User: The target is a putative SPP1-family phage head-tail adaptor from Bacillota: MDIAGLNVRITIQKNETQVDKYGNHTSTWTDYFTCWATCSNQTGTEDEEAEQTVEDDRMDFTVRYSSETAAVVSTKYRILLNDRIYNIDHVDDMGFKRHSLKFHAALVRR
The starting binder is this nanobody: QVQLVESGGGLVQAGGSLRLSCAASGLTFRILINGWFRQAPGKEREFVAAINLVGRTNYADSVKGRFTISRDNSKNTQYLQMNSLKPEDTAVYYCAAYVEDYEDEDDLIEYWGQGTQVTVSS

Predicted complex (target, then binder):
């Protein structure tokens, strides 16, 4: 299945922890890097229409390998696309073979 | 402008271990991926292992669980620890470094070592 050719603009956000004037730890999401990505949702697998629930909307984002994208780790970064937020579950480092990275992500419902 | 020099190759009995080193000189700050490839006589060069700047690793299926890539950024040196070696691992091993191309955002610049022979006898 060839799902290449989708080019969308994503913003990768980084979670930064701040300490307020009372010593409380808070975290905020700030824009880290905006880049082009290819999106895919594995539409060639079984049960692709009726088995997808509203609570498990998975998306893979493939981006060019760069110093900015290679620094992404799932615990500190997330993806913003068209006002939708995706949490990164896993970074698939396709390195030497493809010169790209794949972010396996899940839509944050709300 | 970047030179890569491998060391640590040699002859080893099946089941044995070797550690390959690859030292880089003349480097910039932007090596994104360090890696190892190998080529046996009469075969195409194949991927073995890679490590990126945050420590994420990838391995060929044939070496997973036996080989470990690591990196010492303070020395600009990467290592390939090879355990449980098999005769099928016999090859010339090449280290590689991929550097971000500032002029062409689609490409990495590849640097290669000259190779080191690894021979595993049965």
């Amino acid at each position: 299945m060839d799902i290449a050719g989708l080019n969308v603009r994503i913003t990768i956000q980084k979670n930064e922890t701040q300490v307020d004037k009372y010593g409380n730890h808070t975290s905020t999401w700030t824009d880290y890097f905006t880049c082009w990505a290819t999106c895919s949702n594995q539409t060639g697998t079984e049960d692709e229409e009726a088995e997808q629930t509203v609570e498990d909307d998975r998306m893979d984002f493939t981006v060019r390998y760069s110093s900015e994208t290679a620094a992404v780790v799932s615990t500190k970064y997330r993806i913003l696309l068209n006002d939708r937020i995706y949490n990164i579950d896993h970074v698939d480092d396709m390195g030497f073979k493809r010169h790209s990275l794949k972010f396996h992500a899940a839509l944050v419902r709300r | 402008q970047v030179q890569l020099v491998e060391s640590g190759g040699g002859l080893v009995q099946a089941g044995g271990s070797l550690r390959l080193s690859c030292a880089a000189s003349g480097l910039t700050f932007r090596i994104l991926i360090n890696g190892w490839f190998r080529q046996a006589p009469g075969k195409e060069r194949e991927f073995v292992a890679a490590i990126n700047l945050v420590g994420r690793t990838n391995y060929a299926d044939s070496v997973k669980g036996r080989f470990t890539i690591s990196r010492d950024n303070s020395k600009n040196t990467q290592y390939l620890q090879m355990n449980s070696l098999k005769p099928e691992d016999t090859a010339v091993y090449y280290c590689a470094a991929y550097v971000e191309d500032y002029e062409d955002e689609d490409d990495l610049i590849e640097y290669w070592g000259q190779g080191t022979q690894v021979t595993v006898s049965s």
How does it sit on the target?

Expert: All structures and binding outcomes here are computed, not measured. Numbering runs sequentially along each chain, without an antibody scheme.

Binder I33, F37, F47, A50 and Y98 surround target F96. In CDR1, L32 lies along target Y65, S66 and S67. In CDR2, L53 and V54 rest on the target's helical A70 and A71, while R56 forms a salt bridge with target D93. CDR3 reaches target R64, S67 and H99.

User: Consider I33→L, V54→Y and E100→Y in the binder. Do they raise, lower or preserve predicted binding?

Expert: They roughly preserve it, and the starting sequence remains our working design. L33 keeps isoleucine's contacts with target Y65 and F96. Y54 extends beyond target A71 to A70 and the S67 backbone, while Y100 loses glutamate's hydrogen bonds to target S67. The pose shifts, and gains may offset losses.

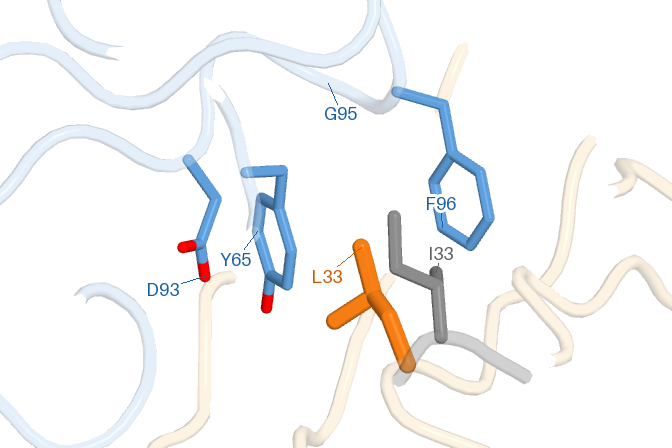
I33→L beside target Y65, D93, G95 and F96, with the old side chain gray, the new one orange and target residues blue. Dashes in these pictures mark polar contacts in a single prediction; the description keeps to bonds found in a majority of the models.

User: If we make N52→S, A96→L and Y98→F, do we lose affinity?

Expert: Yes, predicted affinity falls. N52 normally hydrogen-bonds to target Y65 and D93, Y98 leans on target F96, and binder A96 has no stable contact. The mutant cannot be placed reliably, so the cause is unresolved.

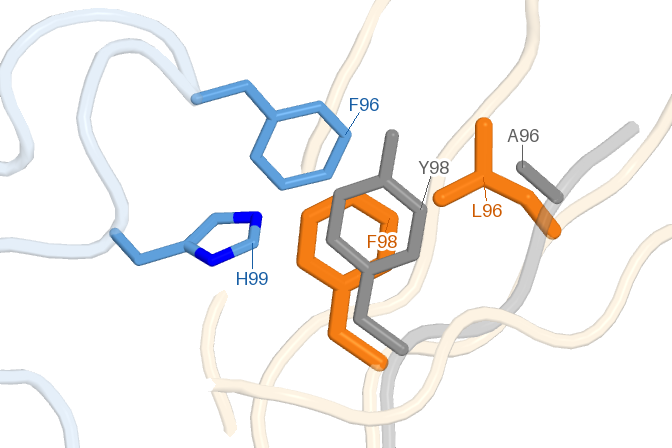
Y98→F and A96→L near target F96 and H99.

User: Say we engineer in N52→M, A96→I and D107→H. Gain, loss or no real change?

Expert: A predicted loss, with no dependable pose. Methionine cannot reproduce N52's hydrogen bonds, and D107 only grazes target R64 to begin with. Binder position 96 grows again, so crowding is possible, though no mutation is isolated.

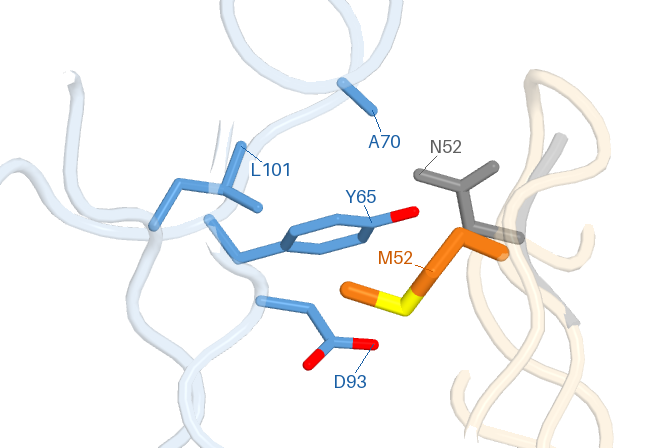
N52→M near target Y65, A70 and D93.

User: Is the mutant with L32→Q, N34→T and Y98→R predicted to improve on the working design?

Expert: No, it is a step backward, and its placement is uncertain. N34 has no stable contact to lose, but L32 and Y98 cover target Y65 and F96 respectively. Polar or charged replacements may suit those rings poorly.

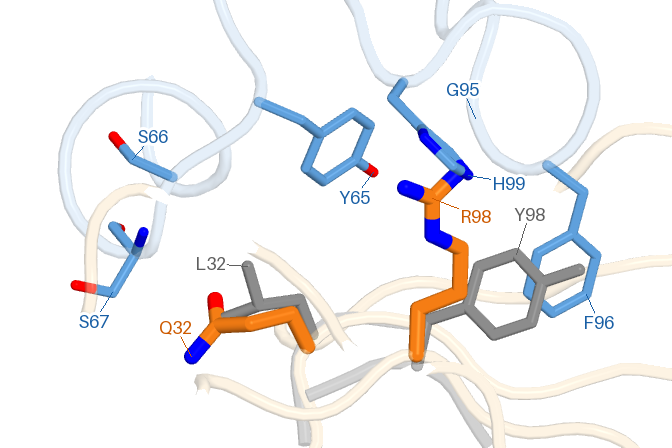
Y98→R and L32→Q overlaid on the earlier pose, near target Y65, S67 and F96.

User: Does E100→Y alone gain or lose affinity against the working design?

Expert: It loses predicted affinity and has no convincing pose. Although E100 sits near the like charge of target E68, its hydrogen bonds to target S67 may help anchor this version of the binder.

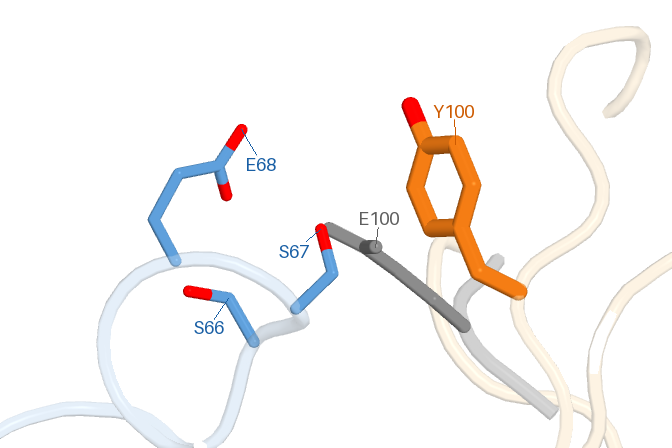
E100→Y overlaid on the earlier pose, beside target S66, S67 and E68.

User: Consider I33→L, N34→Y and D104→N. Do they raise, lower or preserve binding?

Expert: They raise predicted binding, and this becomes the working design. L33 adds target G95 to its contacts with Y65 and F96. Y34 only brushes target F96, and position 104 stays unengaged. Elsewhere, binder A96 now meets target F96, and Y98 touches target Y65 and hydrogen-bonds to H99. Leucine's different branching may let the loops settle around the rings, but the three mutations share the credit.

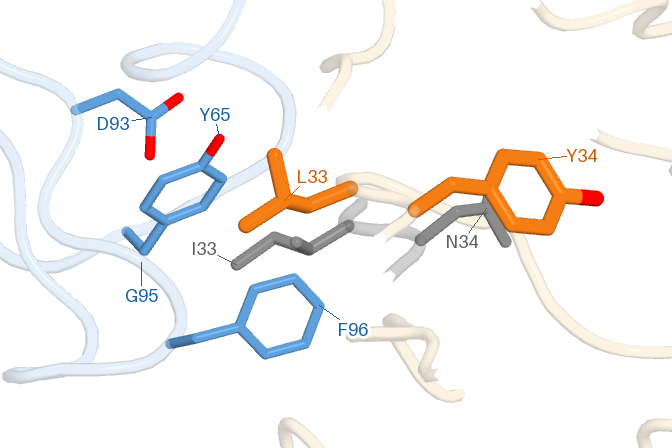
I33→L and N34→Y beside target Y65, G95 and F96.

User: If we make A97→W, do we lose affinity?

Expert: Yes, modelled affinity falls. Both side chains at this CDR3 position hardly reach target F96, so the contacts do not explain the loss.

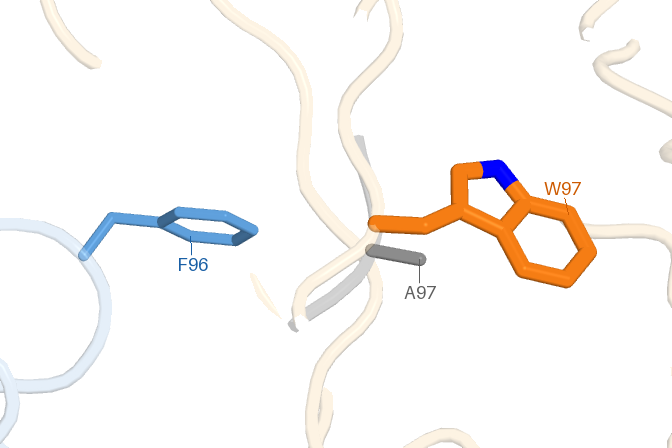
A97→W near target F96.

User: Say we introduce L53→I, Y98→L and Y102→P. Gain, loss or no real change?

Expert: A predicted gain, and all three join the working design. L98 fits against target Y65, G95 and H99, giving up tyrosine's F96 contact and H99 hydrogen bond. I53 keeps target A70 but leaves S67, and position 102 has no lasting contact either way. Binder L108 and E110 gain contact with target H99, while A50 loses target F96. A smaller hydrophobe at 98 may seat CDR3 better, though proline could also stiffen the loop.

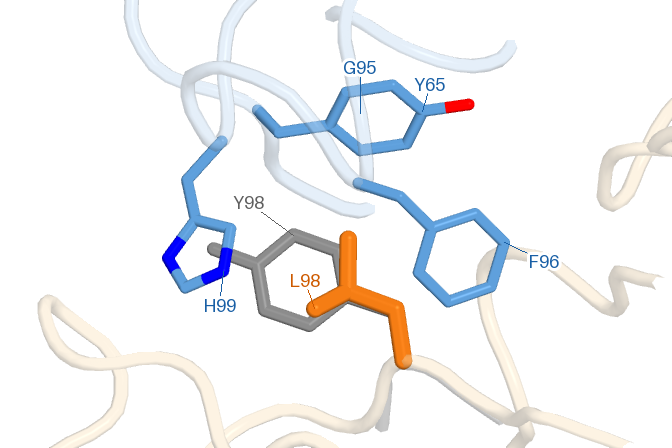
Y98→L among target Y65, G95, F96 and H99.

User: Is L33→W predicted to be an improvement?

Expert: No, a step backward. Tryptophan still touches target Y65 and F96 but loses G95. Binder I53, A96 and L98 also lose their contacts with target A70, F96 and G95 respectively, suggesting that the bulky ring pushes neighbouring surfaces apart.

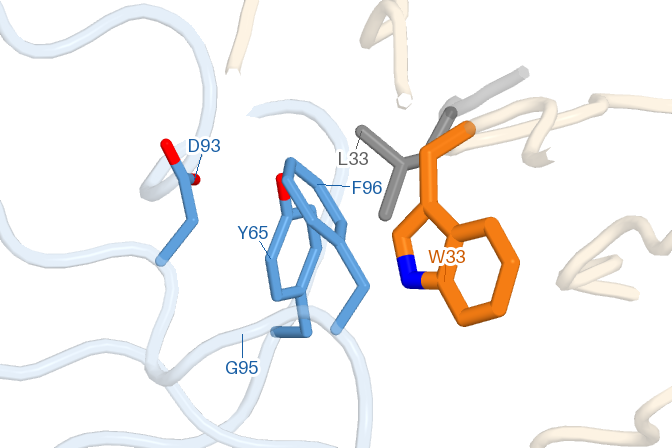
L33→W beside target Y65, G95 and F96.

User: Explain whether G35→N, A97→I and D106→S together gain or lose affinity.

Expert: They lose computed affinity. N35 engages target F96 more than glycine does, position 97 stays marginal, and S106 keeps the backbone hydrogen bond to target R64. New contacts even appear elsewhere, so the interface offers no clear explanation. Removing a negative charge beside that arginine is one possibility.

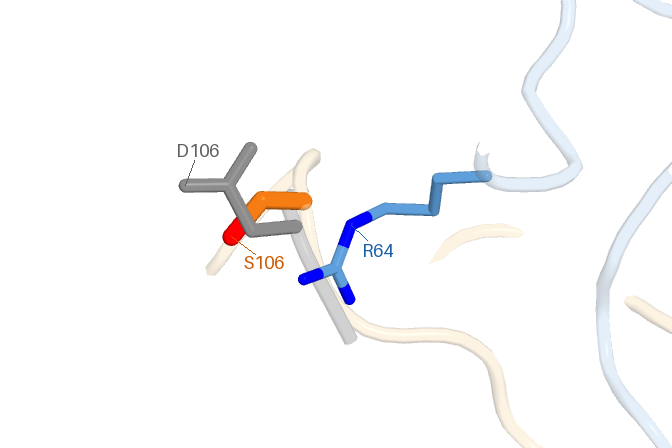
D106→S beside target R64.

User: Consider G35→T, V54→A and L108→I. Is binding raised, lowered or preserved?

Expert: Predicted binding is sharply lowered, with no reliable pose. Alanine offers target A71 less surface than V54, isoleucine reshapes a side chain resting on target Y65 and H99, and threonine adds bulk near target F96. Any of these could contribute.

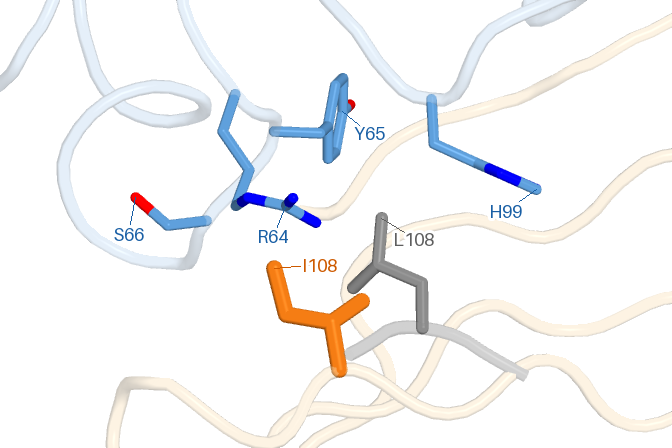
L108→I near target R64, Y65 and H99.

User: If we make E100→Y in the present working design, do we lose affinity?

Expert: No, predicted affinity is about the same, though the mutation is not adopted. Tyrosine gives up the hydrogen bond to the target's S67 backbone but removes a negative charge near target E68. These effects may balance here, unlike in the starting design, because the remaining interface holds better.

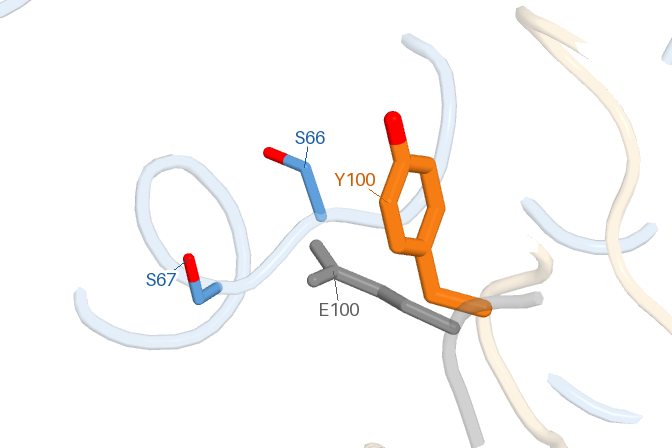
E100→Y beside target S66 and S67.

User: Say we engineer in N52→S alone. Gain, loss or no real change?

Expert: A computed gain, and S52 enters the working design. It gives up asparagine's hydrogen bond, by now to the target's A70 backbone, and only skims target Y65 and D93. However, binder L33, V54 and E100 gain contacts with target D93, V73 and S66 respectively. The smaller residue may let its neighbours approach. The earlier loss involving S52 could reflect its companion mutations or that different background.

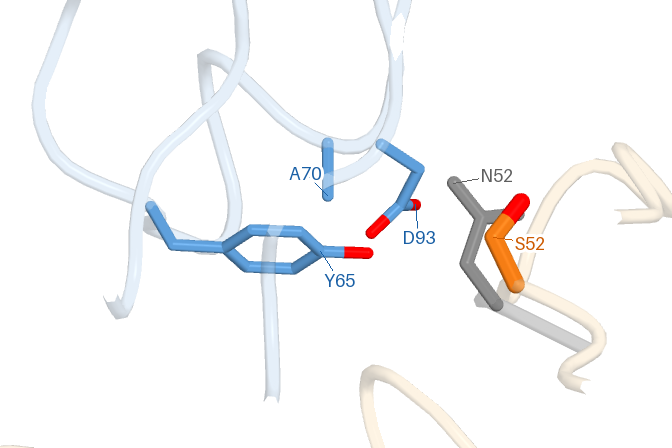
N52→S near target Y65, A70 and D93.

User: Are L32→M, Y34→F and A96→T predicted to improve on that?

Expert: No, they set it back. M32 keeps target S67 but trades Y65 and S66 for A70. F34 and T96 meet target F96 much as their predecessors do. Binder L98 also loses target Y65, and D106 approaches the like charge of target E68. Poorer coverage of that tyrosine may outweigh new hydrogen bonds from CDR2.

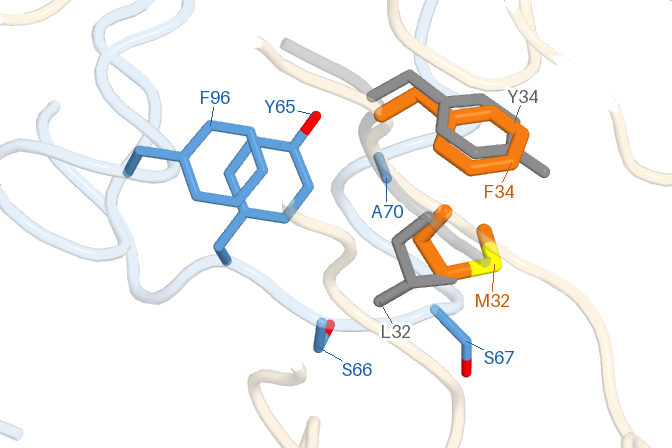
L32→M and Y34→F near target Y65, S67, A70 and F96.

User: Does the mutant with L33→I, L98→Y and P102→Y gain or lose affinity?

Expert: It loses a great deal of predicted affinity and finds no trustworthy pose. Restoring these starting residues removes both leucines that now cover target Y65, G95 and F96. That suggests their shape matters, although the proline's part cannot be separated.

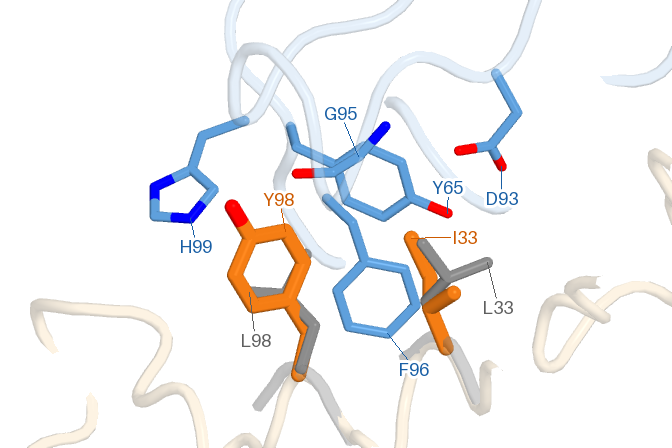
L33→I and L98→Y overlaid on the earlier pose, near target Y65, F96 and H99.

User: Consider L33→I, Y34→D and L98→Y. Do they raise, lower or preserve binding?

Expert: They greatly lower modelled binding, again without a settled pose. Keeping P102 does not rescue this mutant, which points toward the leucines, but a new charge at position 34, near target F96, may do its own harm.

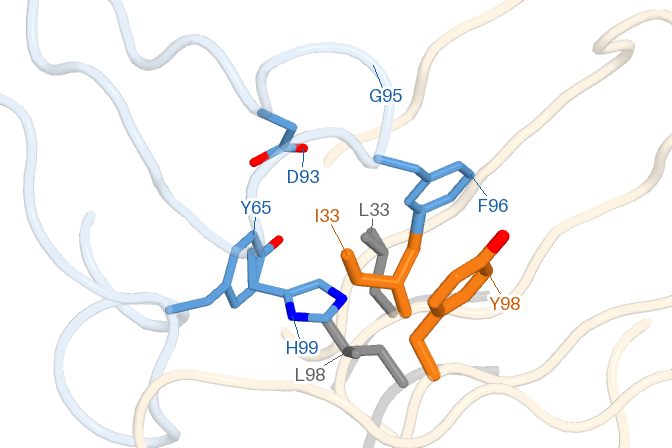
L33→I and L98→Y beside target Y65, G95, F96 and H99.

User: If we make R56→K, N58→M and L108→R, do we lose affinity?

Expert: Yes, predicted affinity falls steeply, and the new contacts are uncertain. Besides pairing with target D93, R56 lies against target V91 and hydrogen-bonds to the V72 backbone. Lysine keeps the charge but may not span those partners. N58 is peripheral, whereas R108 puts a charge where leucine covers target Y65 and H99.

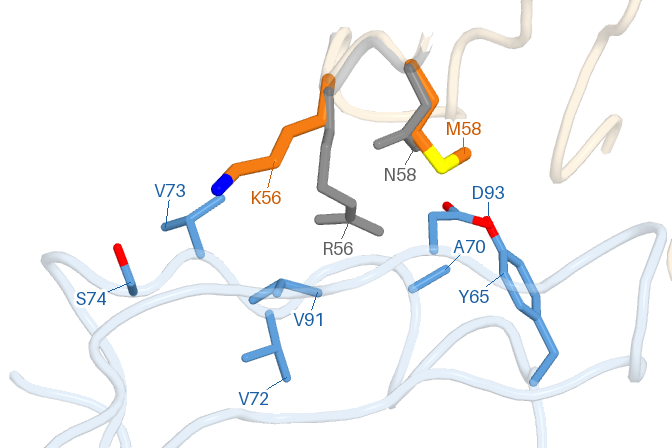
R56→K and N58→M overlaid on the earlier pose, near target V72, V91 and D93.

User: Say we introduce L32→I, G35→D and L98→F. Gain, loss or no real change?

Expert: A large predicted loss, with no credible placement. Two leucines touching target Y65 change shape, and aspartate brings charge near target F96. Disturbed packing and a buried charge are both plausible causes.

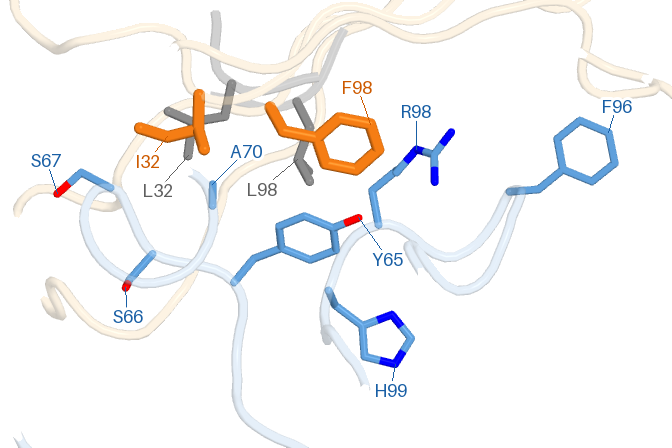
L32→I and L98→F near target Y65, S66, F96 and H99.

User: Is the mutant with R56→K, A97→T and L98→P expected to be an improvement?

Expert: No, it is predicted to be far worse, and its pose is unresolved. A97 has little contact to lose, but lysine again risks R56's network around target D93. Proline may bend CDR3 while sacrificing L98's reach across target Y65, G95, F96 and H99.

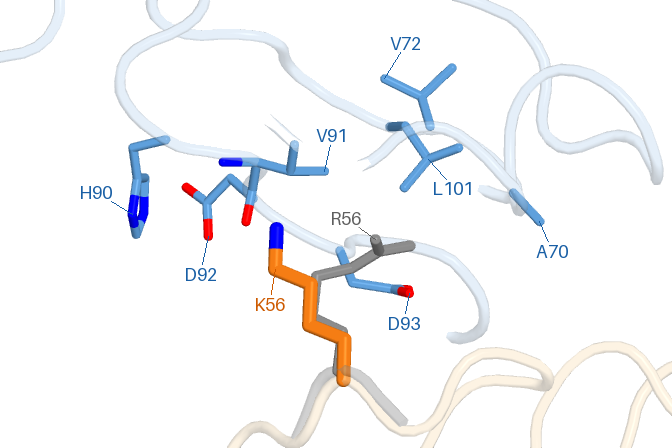
R56→K overlaid on the earlier pose, beside target V72, V91 and D93.

User: Which design comes out best overall?

Expert: The working design carrying I33→L, N34→Y, N52→S, L53→I, Y98→L, Y102→P and D104→N: QVQLVESGGGLVQAGGSLRLSCAASGLTFRILLYGWFRQAPGKEREFVAAISIVGRTNYADSVKGRFTISRDNSKNTQYLQMNSLKPEDTAVYYCAALVEDPENEDDLIEYWGQGTQVTVSS
It is predicted to bind far better than the start, with moderate confidence in the modelled interface.

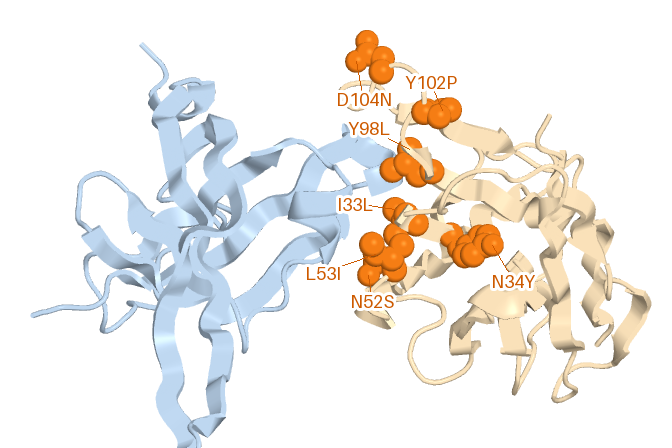
The final complex, with the target pale blue, the binder pale orange and side chains that differ from the start as orange spheres.

User: What does this target want from a binder?

Expert: The predictions favor medium-sized hydrophobic side chains over target Y65, G95, F96 and H99. Binder leucines 32, 33, 98 and 108 supply them, with F37, A50 and A96 also meeting target F96. In CDR2, they favor a small serine at 52, aliphatic residues at 53 and 54 against target A70 and A71, and arginine at 56 facing target D93. Around the edge, binder E100, D106 and E110 make polar contacts with target S67, R64 and H99 respectively, though E100 can be dispensable.

They disfavor tryptophan at binder positions 33 and 97. Enlarging binder G35 or A96, replacing R56 with lysine, or putting charge at 98 or 108 also accompanies predicted losses, but those warnings are less certain because they come from combined mutations.